Researcher: The target is a DUF538 family protein from Mesangiospermae.

Target sequence: MADKKEGGIVKKGHEEGIKMAVSILEEFGLPLGLLPLEDVIEVGFVRSSGYMWIHQKKKVEHNFKMISKLVSYDSEITGYVSKKLIKKLKGVKAKELMLWPPVSEIIVDDTPTGKIHFKSLAGITKTFPVEAFAAGQ

Starting minibinder: MTAKEMIDLALKLAKENKDNEKIYSFYYAVIIYFYEYLESGKSEKLLKKIIKKIKKLAKKFLN

Structure prediction before any mutation:
């Protein structure tokens, strides 16, 4: 069985893990505050497939102040990263209507609309300004 | 069954299925669609579109 992590570059520890996660976001045109990780144990990335995995000590809940949106980040987060896109995302949920629907895709518009889209597993899409996810938000 | 009753039922069913992301996400979508229907002023045209979407999703997500 093919291991999704095969051929991946791995960084261990919080400082090196954060540096790698931020560098991936920057390279692929994603907002640098999109993954407000805490106590990172490991971050890995397979360049050929775009597969990324993140292991942090505990689930994190983060409020994005500009849009008043509470998003949870599980201890294990995985997804496939490409230009302005994360597909098959697991471990991220955005609070809505007293529920925590899983986020399956995150899409930044190719055109300069300044918009980012969070898509649920069943296709419900919520659109926000990209600035809401800037570093330090 | 009214739109509000459908929303309440879908909310209950989503909460009962927290461990099944497909089922949970299906009922979350149902909730969103019926809120859109209510916000439209109960548009009959929108309701027909919503029901078609729900049937398609049910085949994909509830099997």
């Amino acid at each position: 069985m093919a291991d999704k992590k095969e051929g991946g570059i791995v960084k261990k520890g919080h400082e090196e893990g954060i540096k790698m996660a931020v560098s991936i976001l920057e390279e692929f045109g994603l907002p640098l505050g999109l993954l407000p990780l805490e106590d990172v144990i490991e971050v890995g990335f397979v360049r050929s497939s775009g597969y990324m995995w993140i292991h942090q000590k505990k689930k994190v809940e983060h409020n994005f102040k500009m849009i008043s949106k509470l998003v949870s980040y599980d201890s294990e987060i995985t997804g496939y990263v490409s230009k302005k896109l994360i597909k098959k995302l697991k471990g991220v949920k955005a609070k809505e209507l007293m529920l925590w629907p899983p986020v399956s895709e995150i899409i930044v518009d190719d055109t300069p609309t300044g918009k980012i889209h969070f898509k649920s597993l069943a296709g419900i899409t919520k659109t926000f300004p990209v600035e809401a996810f800037a570093a330090g938000q | 069954m009214t739109a509000k009753e459908m929303i309440d039922l879908a909310l209950k069913l989503a909460k009962e299925n927290k461990d099944n992301e497909k089922i949970y996400s299906f009922y979350y979508a149902v909730i969103i669609y019926f809120y859109e229907y209510l916000e439209s002023g109960k548009s009959e045209k929108l309701l027909k579109k919503i029901i078609k979407k729900i049937k398609k999703l049910a085949k994909k997500f509830l099997n």

Modeller: All structures and binding effects here are predicted by computation, not measured in a laboratory.

Researcher: What does A14N+F26N do to the binder?

Modeller: It is computed to be strongly unfavorable, so the starting design remains the incumbent. Binder Ala14, in helix 1, lies against target Leu99, while Phe26, in helix 2, grazes target Ala122. With both asparagines, no reliable binding mode emerges. Asparagine is polar and a poor helix former, so the helices may suffer along with the contacts.

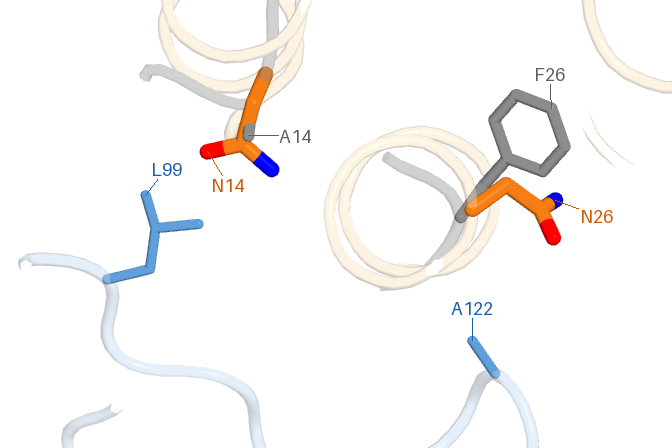
A14N+F26N near target Leu99 and Ala122, with old side chains gray, new ones orange and target residues blue. In every panel, a dashed line is a polar contact in that particular model; the text follows the consensus of the predictions, so the two can differ.

Researcher: And L11I+F26I?

Modeller: That is computed to be neutral and is not kept. Binder Leu11 rests on target Leu99, whereas Ile11 only brushes Met98 and Leu99. Ile26 skims target Ala122 as phenylalanine does, and binder Leu57 gains contact there. Both positions stay hydrophobic, which may be why little changes.

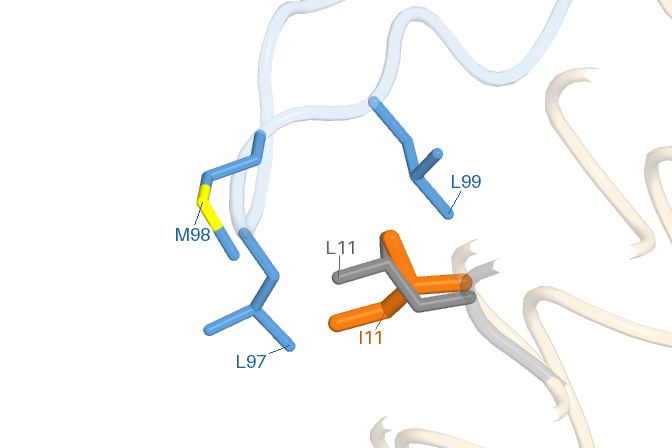
L11I beside target Leu97, Met98 and Leu99.

Researcher: What about K22A+Y24D?

Modeller: The pair is computed to be highly unfavorable, and the binder can no longer be placed with confidence. Binder Lys22 hardly reaches target Leu121, but Tyr24 spreads over the target loop from Leu99 to Pro102 and hydrogen-bonds to the Trp100 backbone. A short, charged aspartate cannot cover that surface, making it the likelier culprit.

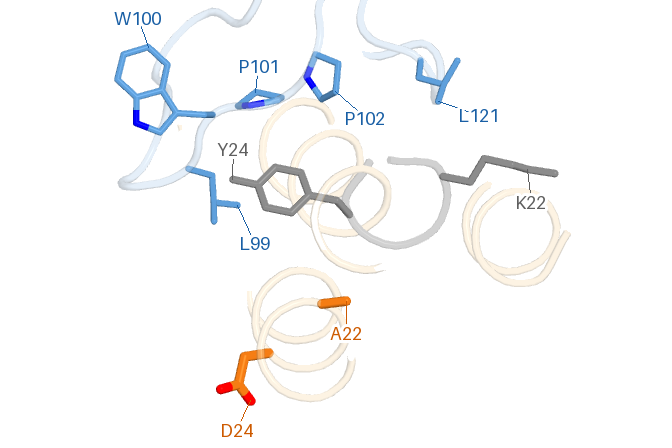
Y24D+K22A laid onto the earlier design's pose, near target Leu99, Trp100, Pro101, Pro102 and Leu121.

Researcher: How does I31K+Y33K fare?

Modeller: It too is computed to be very unfavorable. In the incumbent, binder Ile31 lightly touches target Leu97 and Leu99, and Tyr33 leans on target Ile124. The lysine design has no dependable pose, plausibly because these hydrocarbon side chains offer nothing to compensate a charge.

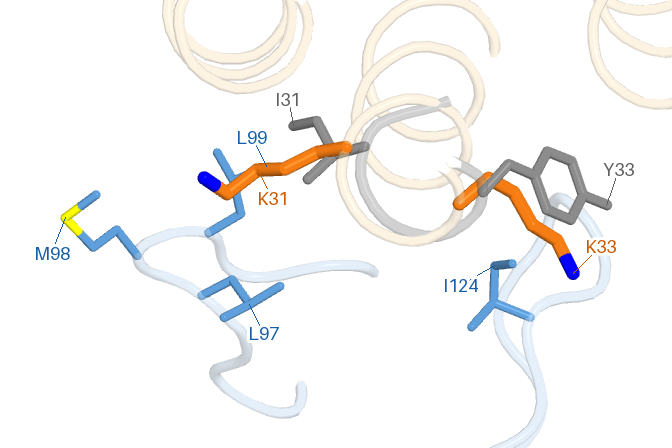
I31K+Y33K near target Leu97, Met98, Leu99 and Ile124.

Researcher: What happens with Y28K+Y35I?

Modeller: The effect is computed to be severely unfavorable, leaving the binder's placement uncertain. Binder Tyr28 sits centrally, among target Glu96, Leu99, Pro101, Ser120 and Ile124, and Tyr35 meets target Leu97. Lysine probably cannot replace a broad ring bridging those loop and strand residues, though Ile35 may share the blame.

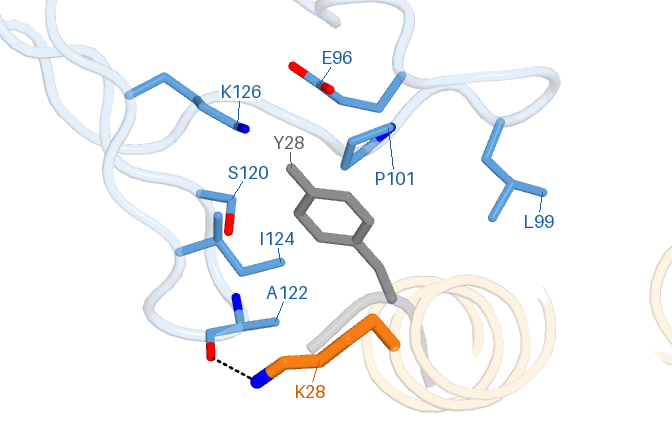
Y28K among target Glu96, Leu99, Pro101, Ser120 and Ile124.

Researcher: And L11F+S43N?

Modeller: This design is computed to be favorable and becomes the incumbent. Binder Phe11 keeps leucine's contact with target Leu99 and extends to Leu97, suggesting that the ring covers more of this hydrophobic loop. Binder position 43, in a loop, has no lasting target contact before or after, although an indirect contribution remains possible.

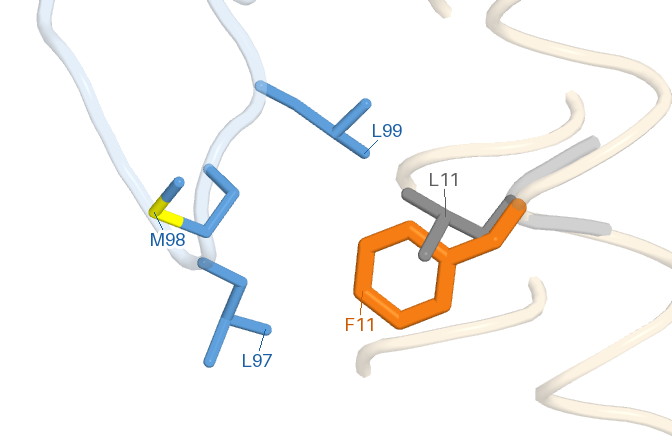
L11F beside target Leu97, Met98 and Leu99.

Researcher: From there, what does F11Y+Y28T give?

Modeller: A result computed to be strongly unfavorable. Binder Tyr11 stays on target Leu99 and trades side-chain packing at Leu97 for a backbone hydrogen bond. Thr28 retains target Leu99 and Pro101 but gives up Glu96, Ser120 and Ile124. Neighboring contacts reshuffle, with binder Ala14 and Lys15 leaving Leu99. I suspect threonine is too small for the central site.

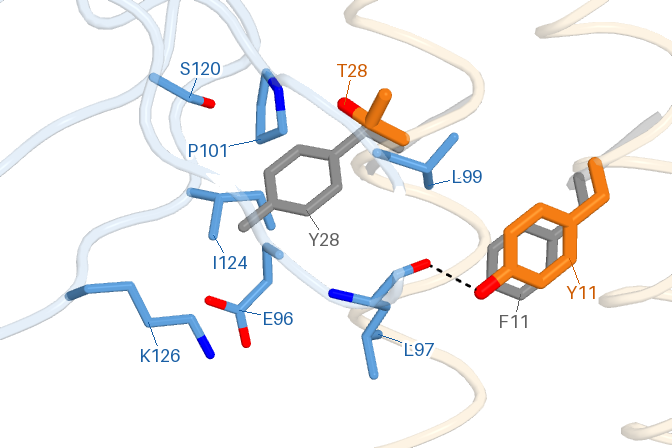
Y28T+F11Y near target Glu96, Leu97, Leu99, Pro101, Ser120 and Ile124.

Researcher: What about Y24R+F61H?

Modeller: That is computed to be highly unfavorable, with no trustworthy complex. In the incumbent, binder Tyr24 covers target Leu99, Trp100 and Pro101 and bonds to the Trp100 backbone, while Phe61, in helix 3, meets target Leu121 and Ala122. Designs with either charge at 24 now fail, hinting that the tyrosine itself matters, though each carries another edit.

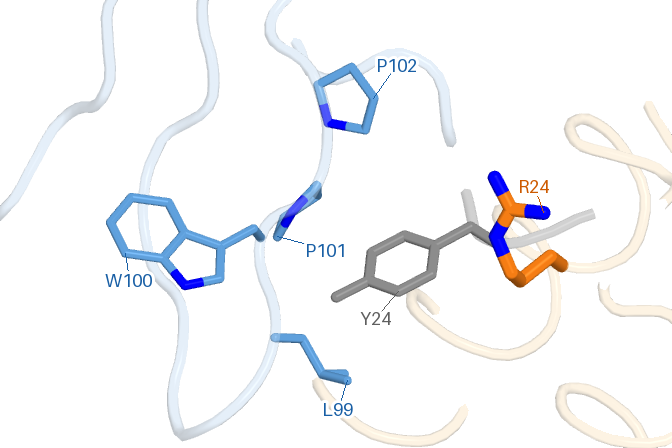
Y24R beside target Leu99, Trp100, Pro101 and Pro102.

Researcher: How does E21D+I32F compare?

Modeller: It is computed to make no real difference, so the incumbent stands. Shortening binder Glu21 preserves contact with target Pro102 but breaks a salt bridge to target Lys93. Phe32 adds target Leu97 to the Ile124 contact, while binder Lys15 leaves target Leu99. Gains and losses may cancel.

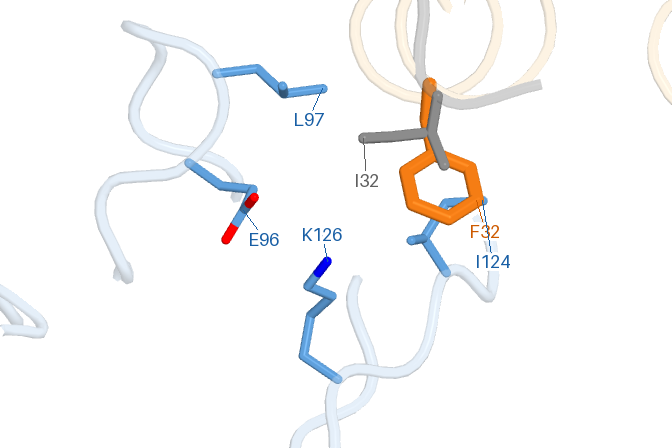
I32F near target Glu96, Leu97, Ile124 and Lys126.

Researcher: And A29F+Y35W?

Modeller: Together they are computed to be very unfavorable. Binder Phe29 reaches target Ala122 as well as alanine's partner Ile124, but Trp35 loses tyrosine's hold on target Leu97. Binder Ala14 and Lys15 also part from target Leu99, and Tyr28 from Ser120. The extra bulk may shift the binder off its seat.

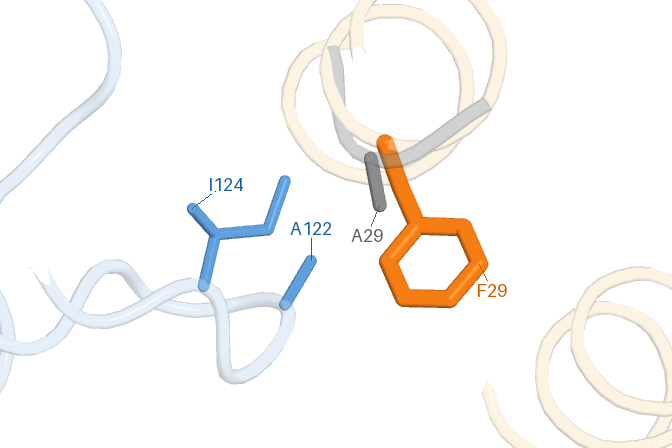
A29F beside target Ala122 and Ile124.

Researcher: What comes of F26K+A29V?

Modeller: The outcome is computed to be severely unfavorable. Binder Lys26 loses the faint contact with target Ala122, while Val29 stays on Ile124. Despite small gains elsewhere, binder Ala14 and Lys15 again leave target Leu99, and Tyr24 leaves Pro101. Position 29 may have little spare room, or 26 may need a hydrophobic side chain.

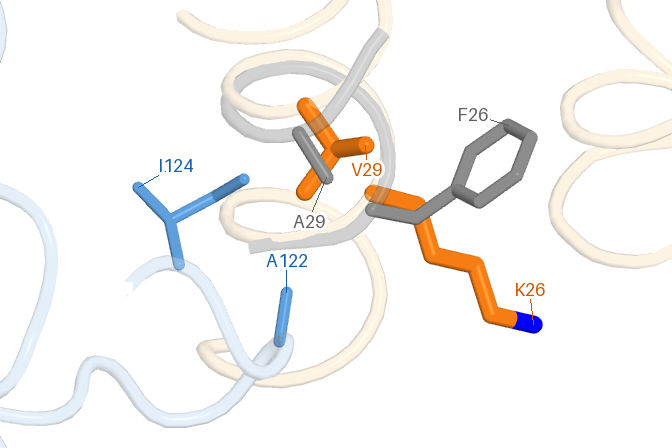
A29V+F26K beside target Ala122 and Ile124.

Researcher: How about I32Y+Y33W?

Modeller: This pair is computed to be favorable, and both edits join the incumbent. Binder Tyr32 spans target Leu97 and Ile124, where isoleucine reaches only Ile124, and Trp33 maintains its position's Ile124 contact. Binder Phe11 gains target Met98 and Ile31 gains Leu97, although Lys15 loses Leu99 and Tyr28 loses Ser120. Larger rings plausibly close the space between the target's loop and strand.

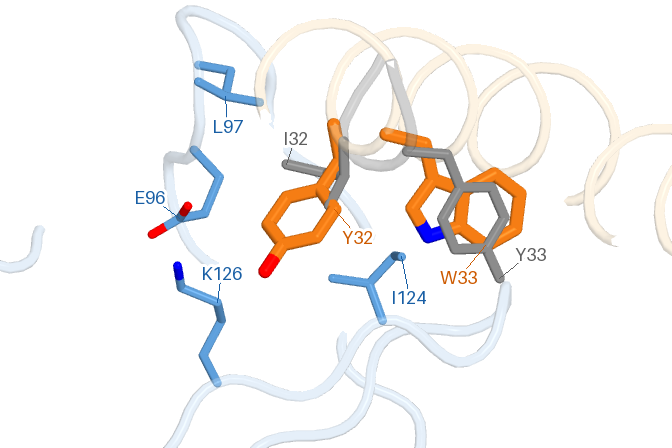
I32Y+Y33W near target Glu96, Leu97, Ile124 and Lys126.

Researcher: What does F11Y+F61I do on that background?

Modeller: It is computed to be neutral, and neither edit is retained. Binder Tyr11 matches phenylalanine's coverage of target Leu97, Met98 and Leu99 and adds a hydrogen bond to the Leu97 backbone. Ile61 lets go of target Leu121 and Ala122. Tyr11 thus seems tolerable, pointing toward Y28T as the trouble in their earlier pairing.

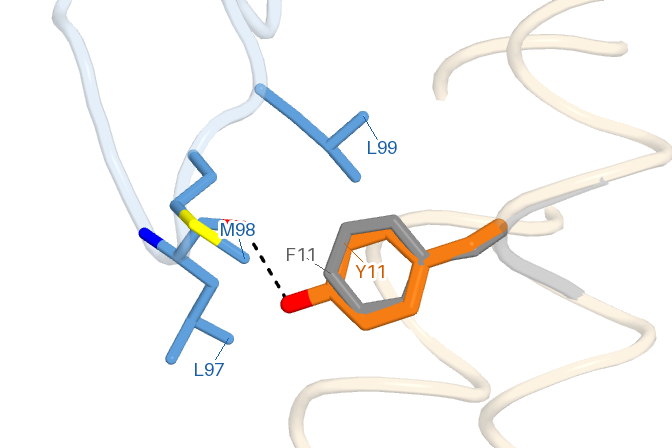
F11Y beside target Leu97, Met98 and Leu99.

Researcher: And Y35R+F61M?

Modeller: Binding is computed to be essentially unchanged, as is the incumbent. Binder Arg35 still lies against target Leu97, presumably through its hydrocarbon stem, and Met61 preserves the contacts with target Leu121 and Ala122. Binder Phe11 slips off Leu97. Neither edited position appears to require a ring.

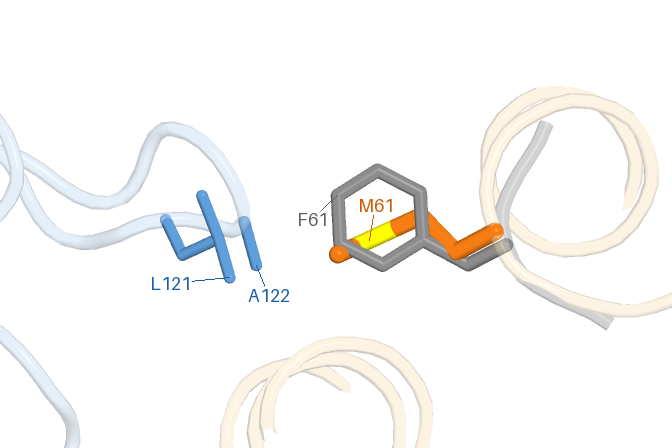
F61M beside target Leu121 and Ala122.

Researcher: What is the prediction for E21D+I31Y?

Modeller: It is computed to be unfavorable. Binder Asp21 touches target Pro102 as glutamate does. Tyr31 adds target Leu99 to its Leu97 contact and bonds to the Leu97 backbone, but binder Phe11 and Tyr32 both lose Leu97. The ring may crowd out its neighbors, outweighing the new bond and gains by binder Lys15 and Leu57.

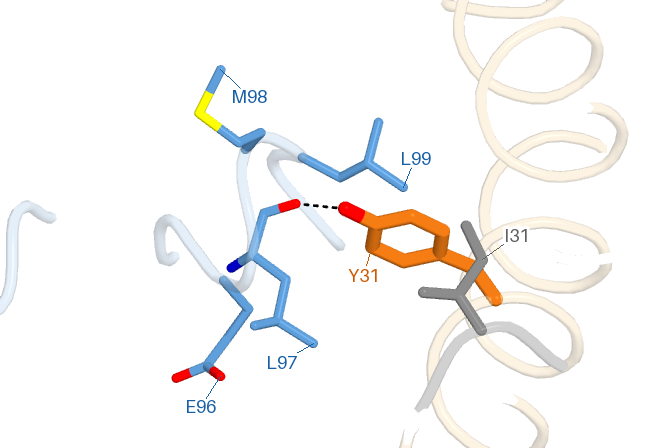
I31Y near target Glu96, Leu97, Met98 and Leu99.

Researcher: What about Y32I+K42Q?

Modeller: That is also computed to be unfavorable. Restoring binder Ile32 keeps target Ile124 but surrenders Leu97. Binder Ile31 loses Leu97 too, and Phe11 loses Met98, while Lys15, Tyr24 and Tyr28 recover older contacts. Binder loop position 42 makes no persistent target contact either way, so the missing Tyr32 ring is the more probable cause.

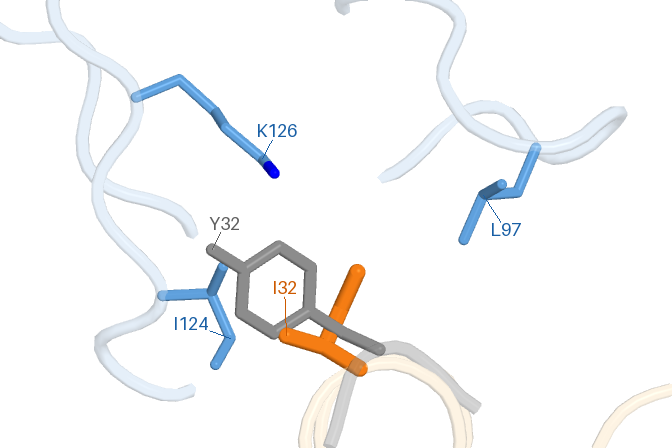
Y32I near target Leu97, Ile124 and Lys126.

Researcher: How does F11H+A29V do?

Modeller: The combination is computed to be unfavorable. Binder His11 keeps target Met98 and Leu99 but exchanges packing against Leu97 for a backbone hydrogen bond. Val29 adds target Ala122 alongside Ile124, while binder Trp33 loses Ile124. Every design enlarging Ala29 has fallen behind, which suggests crowding, though histidine's polarity could also hurt.

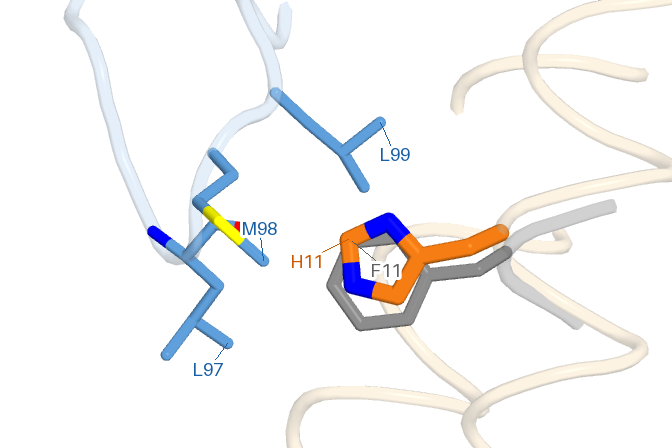
F11H beside target Leu97, Met98 and Leu99.

Researcher: And I31V+F61L?

Modeller: These edits are computed to be favorable, and both carry forward. Binder Val31 touches target Leu99 as well as isoleucine's partner Leu97, whereas Leu61 only grazes Leu121 and Ala122. Binder Lys15 regains Leu99 and Leu57 meets Ala122, though Phe11 loses Leu97. Smaller side chains may let the helices settle closer, but neither edit can be credited alone.

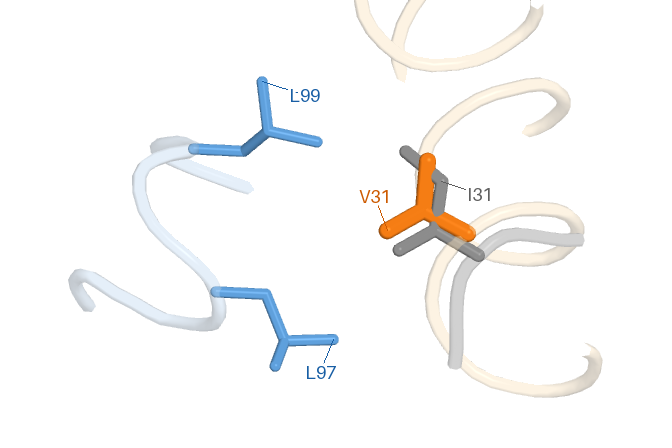
I31V beside target Leu97 and Leu99.

Researcher: Which design is best overall?

Modeller: This incumbent, carrying L11F+I31V+I32Y+Y33W+S43N+F61L. It is computed to be far more favorable than the start, with a confidently predicted interface.

Final sequence: MTAKEMIDLAFKLAKENKDNEKIYSFYYAVVYWFYEYLESGKNEKLLKKIIKKIKKLAKKLLN

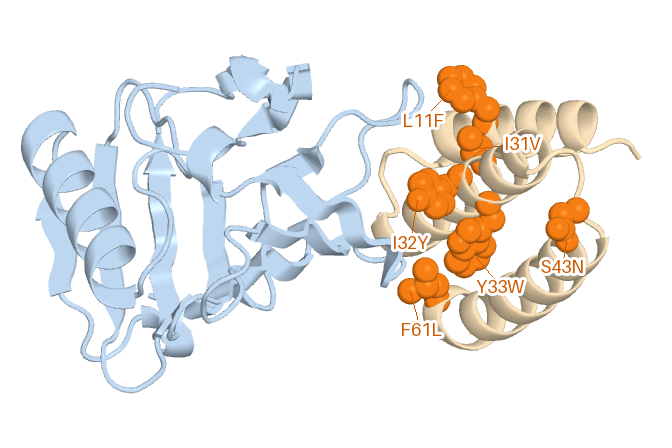
The whole final complex, with the target pale blue, the binder pale orange and side chains differing from the start as orange spheres.

Researcher: What does this target want from a binder?

Modeller: The predictions favor broad hydrophobic coverage of the target's Leu97 to Pro102 loop and the patch around Leu121, Ala122 and Ile124. Binder helix 2 supplies most of it: Tyr24 bonding to the Trp100 backbone, Tyr28 in the center, Tyr32 bridging Leu97 and Ile124, and Trp33 against Ile124. From helix 1, they favor phenylalanine or tyrosine at 11, with Ala14 and Lys15 flanking target Leu99.

Among the rings, they favor compact residues, alanine at 29 and valine at 31. Binder position 61 accepts several hydrophobic side chains, and 35 tolerates arginine. They weigh against charges at 24, 28, 31 or 33, polar residues at 14 or 26, shrinking Tyr28 or Tyr32, and bulk at 29 or 31, although all these lessons come from paired edits. In these predictions, an extra backbone hydrogen bond is never enough to put a design ahead.